The target was a Cof-like hydrolase from Bacteroidales. Its binding site combined helical surfaces and exposed hydrophobic side chains with flanking loops bearing arginines.

Target sequence: MDDKTQHPINAAYRGTLMDTLGITFTHLSPGRTEAVMQVDKRVCQPFGLLHGGATLALAESVAGQGSLTLCTPDEMAAGIQVSGNHISPAKEGDQVHAVGTLVHQGRSSHIWNIDIFTSAGRLVSTVRVVNSILKRK

Starting binder, a 76-residue minibinder: SPEPLTAAQQRVLLNNLYFRVDFLRDSGDDSEDAREIIEIAEEMIEALESGDYDAEELEELIEELEEAIERYERRR

Modelled complex:
């Protein structure tokens, strides 16, 4: 994990929501993207459980960067749908691991599935993200 | 000692650098801090696309970019 936190990709997120939430990408390949996020007070609801919205932000971040592995320099990816089912809680002190898998690569859209687990392997949430693929300028 | 980027890693990095440059230029922000971010990001893009760099050079540029972004965000 420490070797992957020094990865140039994570440095590029400085000053973004991914940095603010403490999202660290640990694997990037075509069709598969993985990230971790510590469950600390920043991402918890008032009673110390991981906020469902932070879980969706993690999933959308994973899908967004995943689509960029497939985009040419003149393309961009913009999220147009995030739909999640929150299966079980994660608590302050946990680490969650998001695994993004490409479900469909169309010419103008990508569909991703993101499953999010505790370090013990328990499913926290399953999320579907649709990204639109647009030309830059 | 840094490792070379994979093709997927390079593609993601390049796309994020392009987005940042385009965003700052389209924002109309003429500040010295915004210009510095653009200058460093463009130097990184050129190095990555040409392949004319080593891992130490890339790491130095990344540190410069992080510092420039931190200065920019602090003043906003």
């Amino acid at each position: 994990m420490d070797d992957k936190t020094q990865h140039p990709i994570n440095a590029a997120y400085r000053g973004t929501l991914m940095d603010t939430l403490g999202i660290t990408f640990t694997h990037l390949s075509p069709g598969r993207t993985e990230a971790v996020m510590q469950v600390d007070k920043r991402v918890c609801q008032p009673f110390g459980l991981l906020h469902g919205g932070a879980t969706l932000a993690l999933a959308e971040s994973v899908a967004g960067q995943g689509s960029l592995t497939l985009c040419t320099p003149d393309e961009m990816a913009a999220g147009i749908q995030v739909s999640g089912n929150h299966i079980s809680p994660a608590k302050e002190g946990d680490q969650v691991h998001a695994v993004g898998t490409l479900v469909h690569q169309g010419r103008s859209s990508h569909i991703w599935n993101i499953d999010i687990f505790t370090s013990a392997g328990r499913l926290v949430s399953t999320v579907r993200v649709v990204n639109s693929i647009l030309k830059r300028k | 000692s840094p490792e070379p980027l994979t093709a997927a890693q390079q593609r993601v990095l390049l796309n994020n650098l392009y987005f940042r440059v385009d965003f700052l230029r389209d924002s109309g922000d003429d500040s010295e801090d915004a210009r510095e971010i653009i200058e460093i990001a463009e130097e990184m893009i050129e190095a990555l696309e040409s392949g004319d760099y080593d891992a130490e050079e890339l790491e130095e540029l990344i540190e410069e970019l992080e510092e420039a972004i931190e200065r920019y965000e602090r003043r906003r």

Binder helix 1 lay along target Leu68 and Thr69 and reached Arg136, while helix 3 faced target Pro8, Ala11 and Arg14. All structures and binding effects were computed, not measured. Each design was built on and compared with the best so far, called the template. Replacements always refer to the binder.

## Design 1

The replacements were Gln9 to Glu and Val21 to Ile in helix 1, and Glu70 to Asp in helix 3. Gln9 had hydrogen-bonded to target His7 and touched Ile9 and Leu28, Val21 had no steady partner, and Glu70 had formed a salt bridge with target Arg14.

Predicted affinity increased, and this design became the template. Glu9 retained only the His7 interactions, Ile21 stayed off the target, and Asp70 kept the bridge. Binder Asn16 gained contact with target Ala12, but no clear cause emerged.

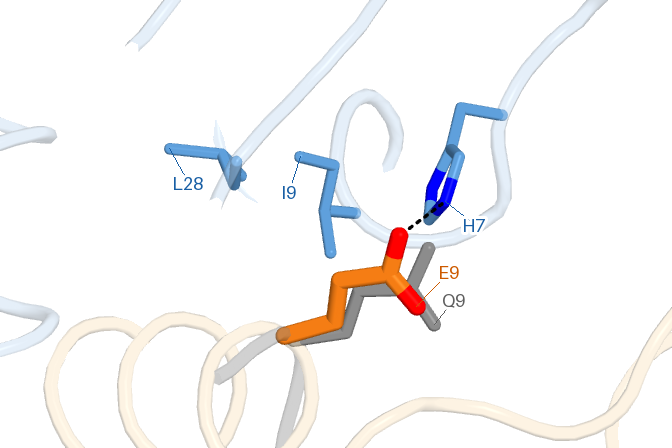
Gln9 to Glu near target His7, Ile9 and Leu28, with the old side chain gray, the new one orange and target residues blue. The close-ups each come from a single predicted structure, whose polar contacts are dashed; the description keeps to bonds found in a majority of the models.

## Design 2

Asn15 to Leu was combined with Ile62 to Ala and Leu65 to Tyr. Asn15 had rested on target Leu68 and Ile62 on target Pro8 and Ala11, while Leu65 had no lasting contact.

The modelled interaction became much stronger, and all three replacements were carried forward. Leu15 spanned target Leu68 and Pro73, Tyr65 reached Ala11, and both Ala62 and binder Leu58 touched Pro8. Broader nonpolar packing probably helped, although individual contributions were not separated.

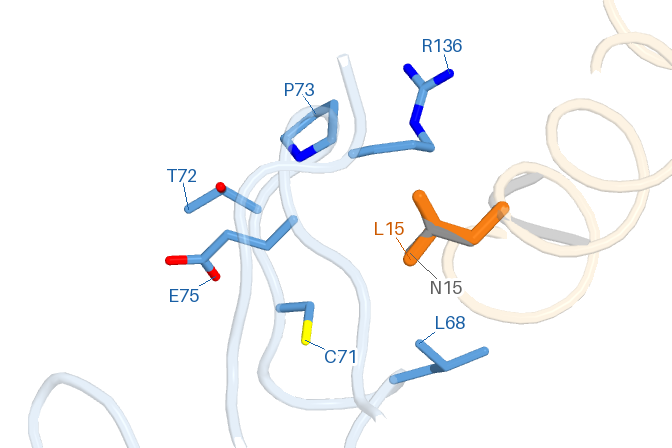
Asn15 to Leu beside target Leu68 and Pro73.

## Design 3

This design changed Leu15 to Tyr and Ile69 to Glu. The old residues had contacted target Leu68 and Pro73, and target Arg14, respectively.

Predicted affinity was essentially unchanged, so the template stood. Tyr15 exchanged Pro73 for packing and a backbone hydrogen bond with target Glu75, and Glu69 still touched Arg14. Binder Phe19 lost target Leu68 and Met76, possibly offsetting any gain.

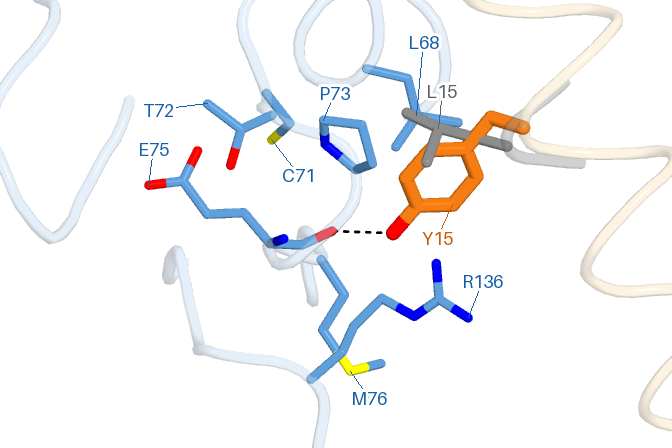
Leu15 to Tyr among target Leu68, Pro73 and Glu75.

## Design 4

Helix 1 received Glu9 to Asp, Leu13 to Thr and Leu15 to Phe. The original side chains had engaged target His7 and Leu28, Ile9, and Leu68 and Pro73, respectively.

The combination was predicted to impair binding severely. Asp9 lost the His7 hydrogen bond, Thr13 shifted to target Pro8, and Phe15 kept leucine's partners. Binder Ala8 and Phe19 also lost contacts, suggesting a poorer fit along the helix.

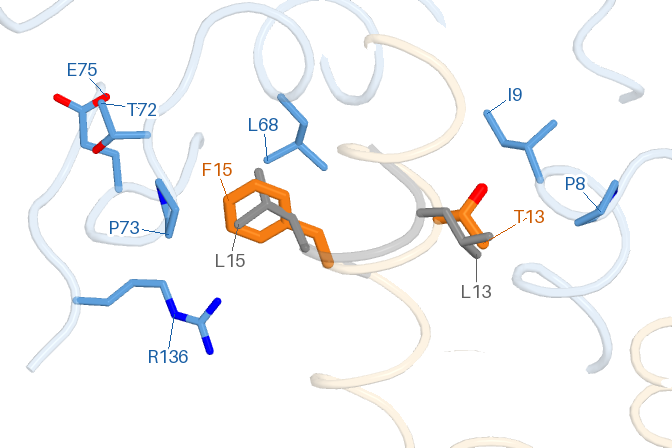
Leu15 to Phe and Leu13 to Thr near target Pro8, Ile9, Leu68 and Pro73.

## Design 5

Val12 to Ala, Leu15 to Ile and Ala62 to Arg were tested together. Val12 had sat among target Leu28, Leu68 and Thr69, Leu15 against Leu68 and Pro73, and Ala62 against Pro8.

Predicted affinity fell sharply, and the binder could not be placed reliably. Alanine may have underfilled the hydrophobic patch, or arginine crowded Pro8.

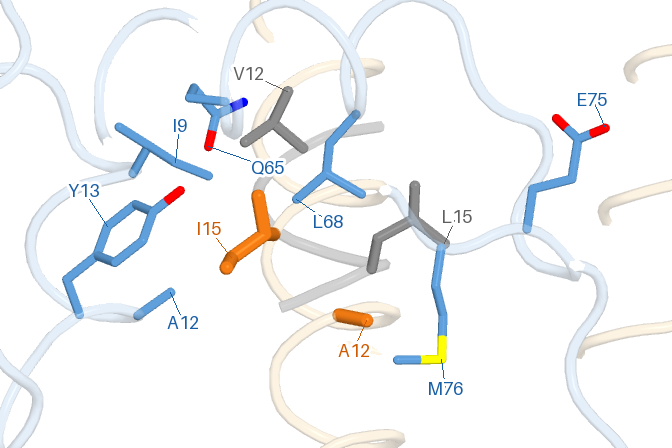
Leu15 to Ile and Val12 to Ala near target Ile9, Gln65 and Leu68.

## Design 6

Leu13 to Tyr altered a contact with target Ile9, and Asp70 to Ser altered the salt bridge partner of target Arg14.

The pair was predicted to destabilize the complex greatly, leaving its geometry uncertain. Serine could not supply the negative charge, and Ile9 may have suited leucine's shape better.

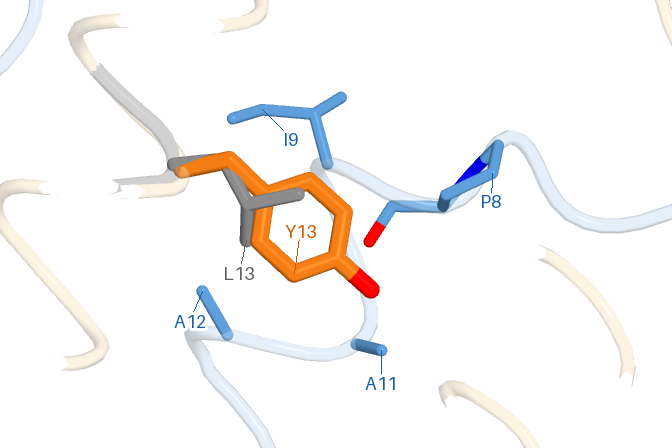
Leu13 to Tyr, overlaid on the earlier pose, near target Pro8 and Ile9.

## Design 7

Tyr18 to Arg in helix 1 accompanied Glu63 to Gln in helix 3. Tyr18 had leaned on target Arg136, whereas Glu63 had no persistent partner.

These replacements were predicted to boost binding and entered the template. Arg18 only grazed Arg136, and Gln63 made no steady contact. The contacts did not explain the gain.

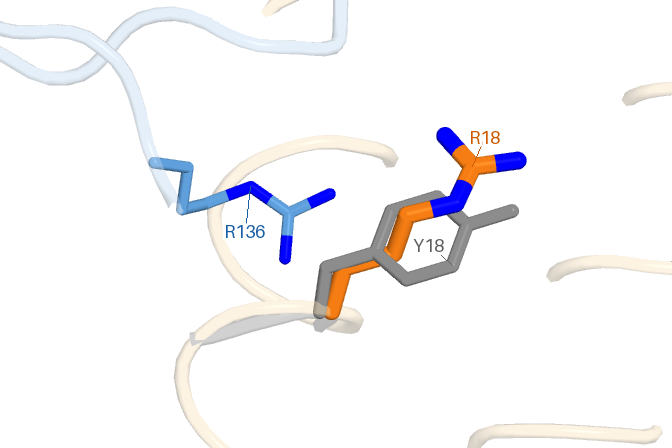
Tyr18 to Arg beside target Arg136.

## Design 8

The replacements were Glu9 to His, Arg20 to Phe and Glu66 to Asp. In the current template, Glu9 touched target Leu28, Arg20 hydrogen-bonded to the backbone of target Ala12 and Arg14, and Glu66 lay against Ala11 and Arg14.

The modelled interaction became far weaker, with no dependable pose. Phenylalanine's inability to form those hydrogen bonds was one plausible cause.

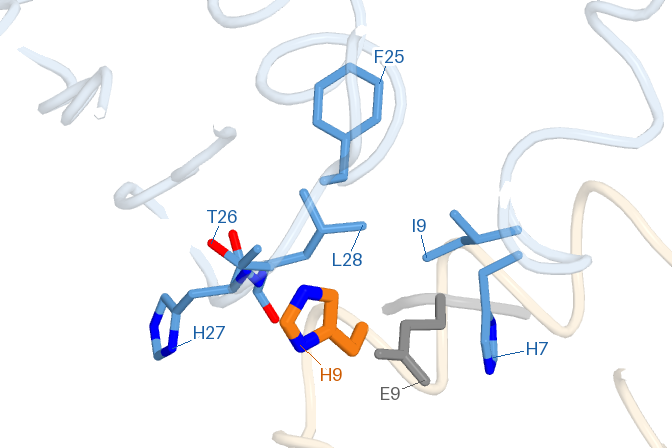
Glu9 to His near target His7, Ile9 and Leu28.

## Design 9

This design carried Ala8 to Leu, Glu59 to Leu and Ala62 to Ser. Ala8 had fitted against target Ser29 and Thr69, Glu59 had brushed Gln6 and Pro8, and Ala62 had contacted Pro8.

Predicted affinity decreased. Leu8 added target Pro30, and Leu59 and Ser62 both touched Pro8, but binder Arg11 lost its packing against Thr69. The bulkier Leu8 may have disturbed this close approach.

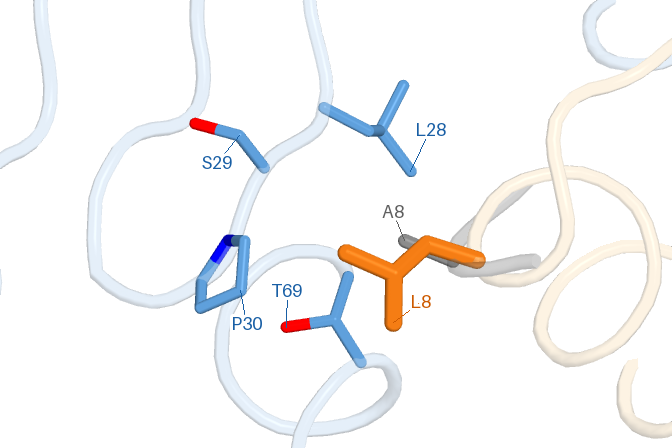
Ala8 to Leu among target Ser29, Pro30 and Thr69.

## Design 10

Ala8 to Leu was next combined with Phe19 to Val and Glu66 to Asp. Ala8 had touched target Ser29 and Thr69, Phe19 had covered Leu68, Met76 and Arg136, and Glu66 had met Ala11 and Arg14.

Binding was predicted to diminish drastically, and no convincing arrangement emerged. Valine and aspartate may both have been too short to preserve the packing.

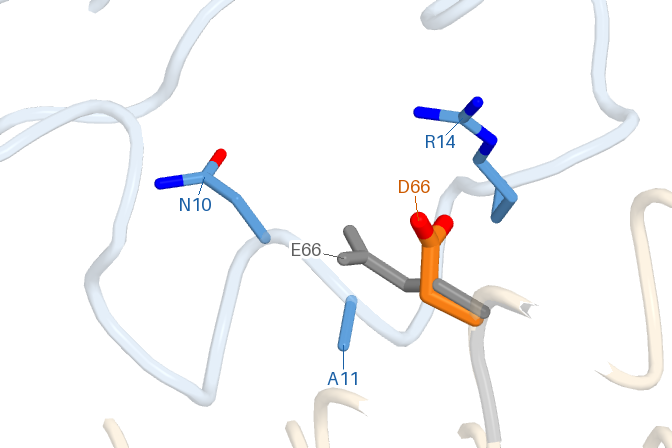
Glu66 to Asp, superimposed on the earlier pose, near target Ala11 and Arg14.

## Design 11

Tyr65 to Met and Glu66 to Tyr changed neighbours in helix 3. Both had contacted target Ala11, and Glu66 also Arg14.

The modelled interaction weakened. Tyr66 packed against and hydrogen-bonded to Arg14, but Met65 scarcely reached Ala11. Reduced coverage of Ala11 and the lost negative charge probably outweighed the new bond.

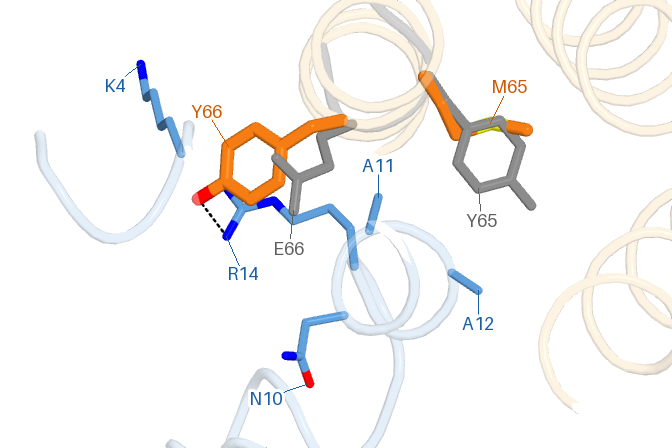
Glu66 to Tyr and Tyr65 to Met near target Ala11 and Arg14.

## Design 12

Leu13 to Met, Glu66 to Val and Asp70 to Glu were introduced. Leu13 had touched target Ile9, Glu66 had touched Ala11 and Arg14, and Asp70 had paired with Arg14.

Predicted affinity dropped steeply. Yet those contacts persisted, and Met13 added target Pro8. Removing an acid near Arg14 may have mattered, but the contacts offered no explanation.

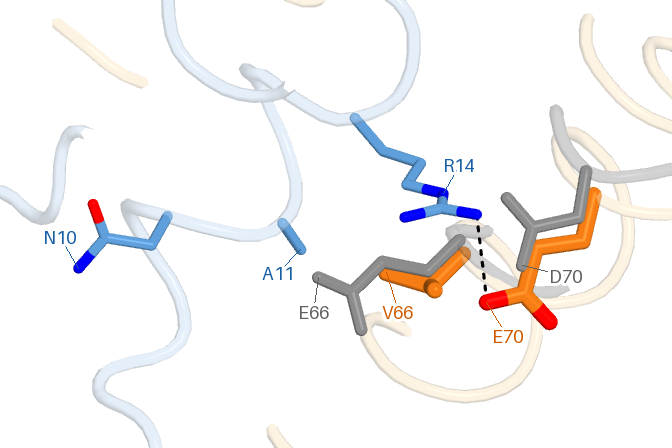
Glu66 to Val and Asp70 to Glu beside target Ala11 and Arg14.

## Design 13

Leu13 to Met and Asp70 to Glu were repeated with Glu66 to Leu, again altering contacts with target Ile9, Ala11 and Arg14.

This set was predicted to impair binding greatly, and its placement was unreliable. Position 66 may have needed glutamate's charge and reach, although the shared replacements could equally have been responsible.

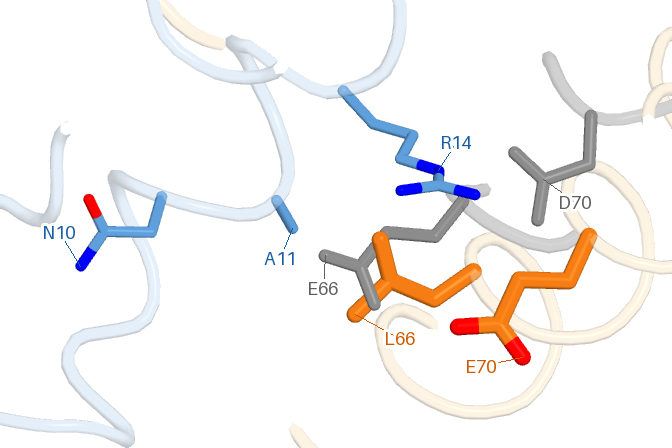
Glu66 to Leu and Asp70 to Glu near target Ala11 and Arg14.

## Design 14

Arg11 to Phe was paired with Leu58 to Ala. Arg11 had touched target Thr69 and hydrogen-bonded to the backbone of Thr69 and Cys71, while Leu58 had rested on Pro8.

The changes were predicted to destabilize the complex. Phe11 lay against target Cys71, Thr72 and Pro73, Ala58 hardly reached Pro8, and binder Ala8 lost its contacts. The ring's packing apparently did not compensate for these losses and the missing hydrogen bonds.

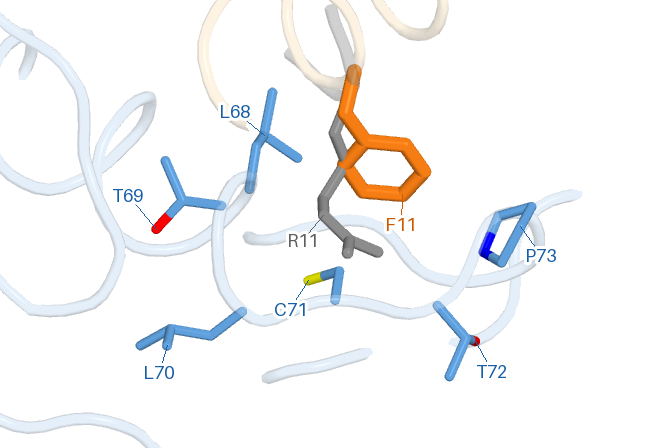
Arg11 to Phe beside target Thr69, Cys71, Thr72 and Pro73.

## Design 15

The replacements were Glu9 to Leu and Val12 to Met. Glu9 had contacted target Leu28, and Val12 had nestled among Ile9, Leu28, Leu68 and Thr69.

A large decrease in affinity was predicted, without a trustworthy pose. Together with design 5, this suggested a space sized for valine, though neither design isolated position 12.

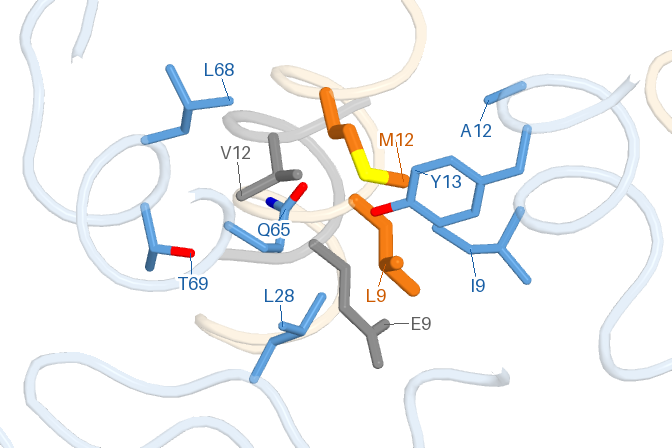
Val12 to Met and Glu9 to Leu near target Ile9, Leu28, Leu68 and Thr69.

## Design 16

Leu5 to Phe, in the loop before helix 1, accompanied Leu15 to Tyr. Leu5 had skimmed target His7, and Leu15 had contacted Leu68 and Pro73.

The modelled interaction grew much weaker, and the binding mode was unresolved. Tyr15 had been tolerated in design 3, so Phe5 or the different surrounding sequence may have been responsible.

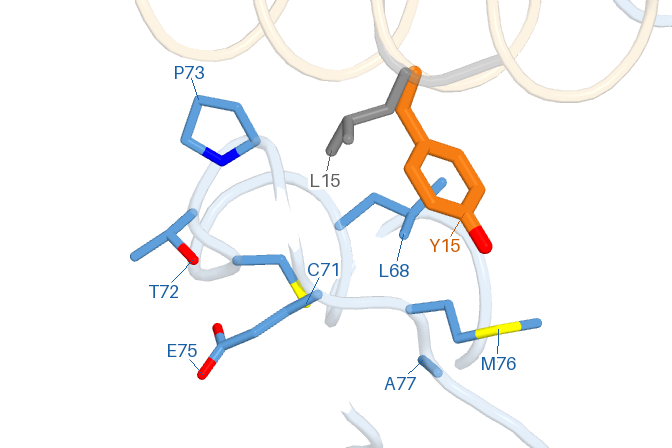
Leu15 to Tyr, placed on the earlier pose, near target Leu68, Pro73 and Glu75.

## Final design and target preferences

Design 7 was the best overall, combining its replacements with those of designs 1 and 2. It had a confidently modelled interface and much higher predicted affinity than the starting binder.

Final sequence: SPEPLTAAEQRVLLLNLRFRIDFLRDSGDDSEDAREIIEIAEEMIEALESGDYDAEELEELAQEYEEAIDRYERRR

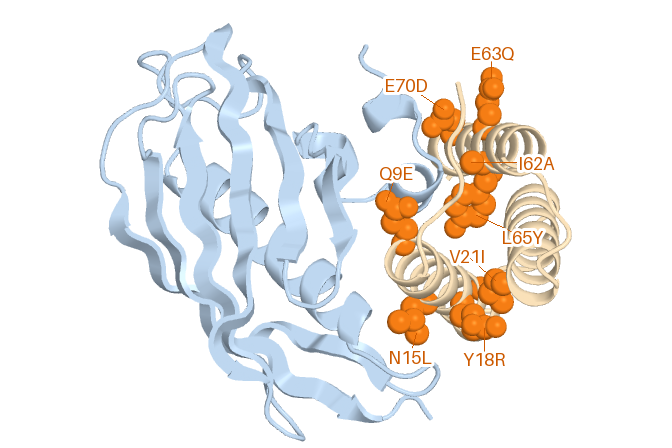
The final complex, with the target pale blue, the binder pale orange and side chains differing from the start as orange spheres.

The predictions favored a closely fitted nonpolar face on helix 1: small Ala8 against target Ser29 and Thr69, compact Val12 and Leu13 by target Ile9, and Leu15 and aromatic Phe19 over target Leu68. Around it, binder Arg11 and Arg20 hydrogen-bonded to the target backbone, Asn16 bonded to target Gln65, and acidic Asp22 paired with target Arg136. On helix 3, they favored Leu58 and small Ala62 at target Pro8, aromatic Tyr65 at target Ala11, and acidic Glu66 and Asp70 beside target Arg14.

Changes to avoid, judged only from combined replacements, included enlarging Ala8, resizing Val12, shrinking Phe19, exchanging Arg11 or Arg20 for an aromatic ring, and shortening Glu66 or removing either acid near target Arg14. Additional contacts alone did not ensure stronger predicted binding.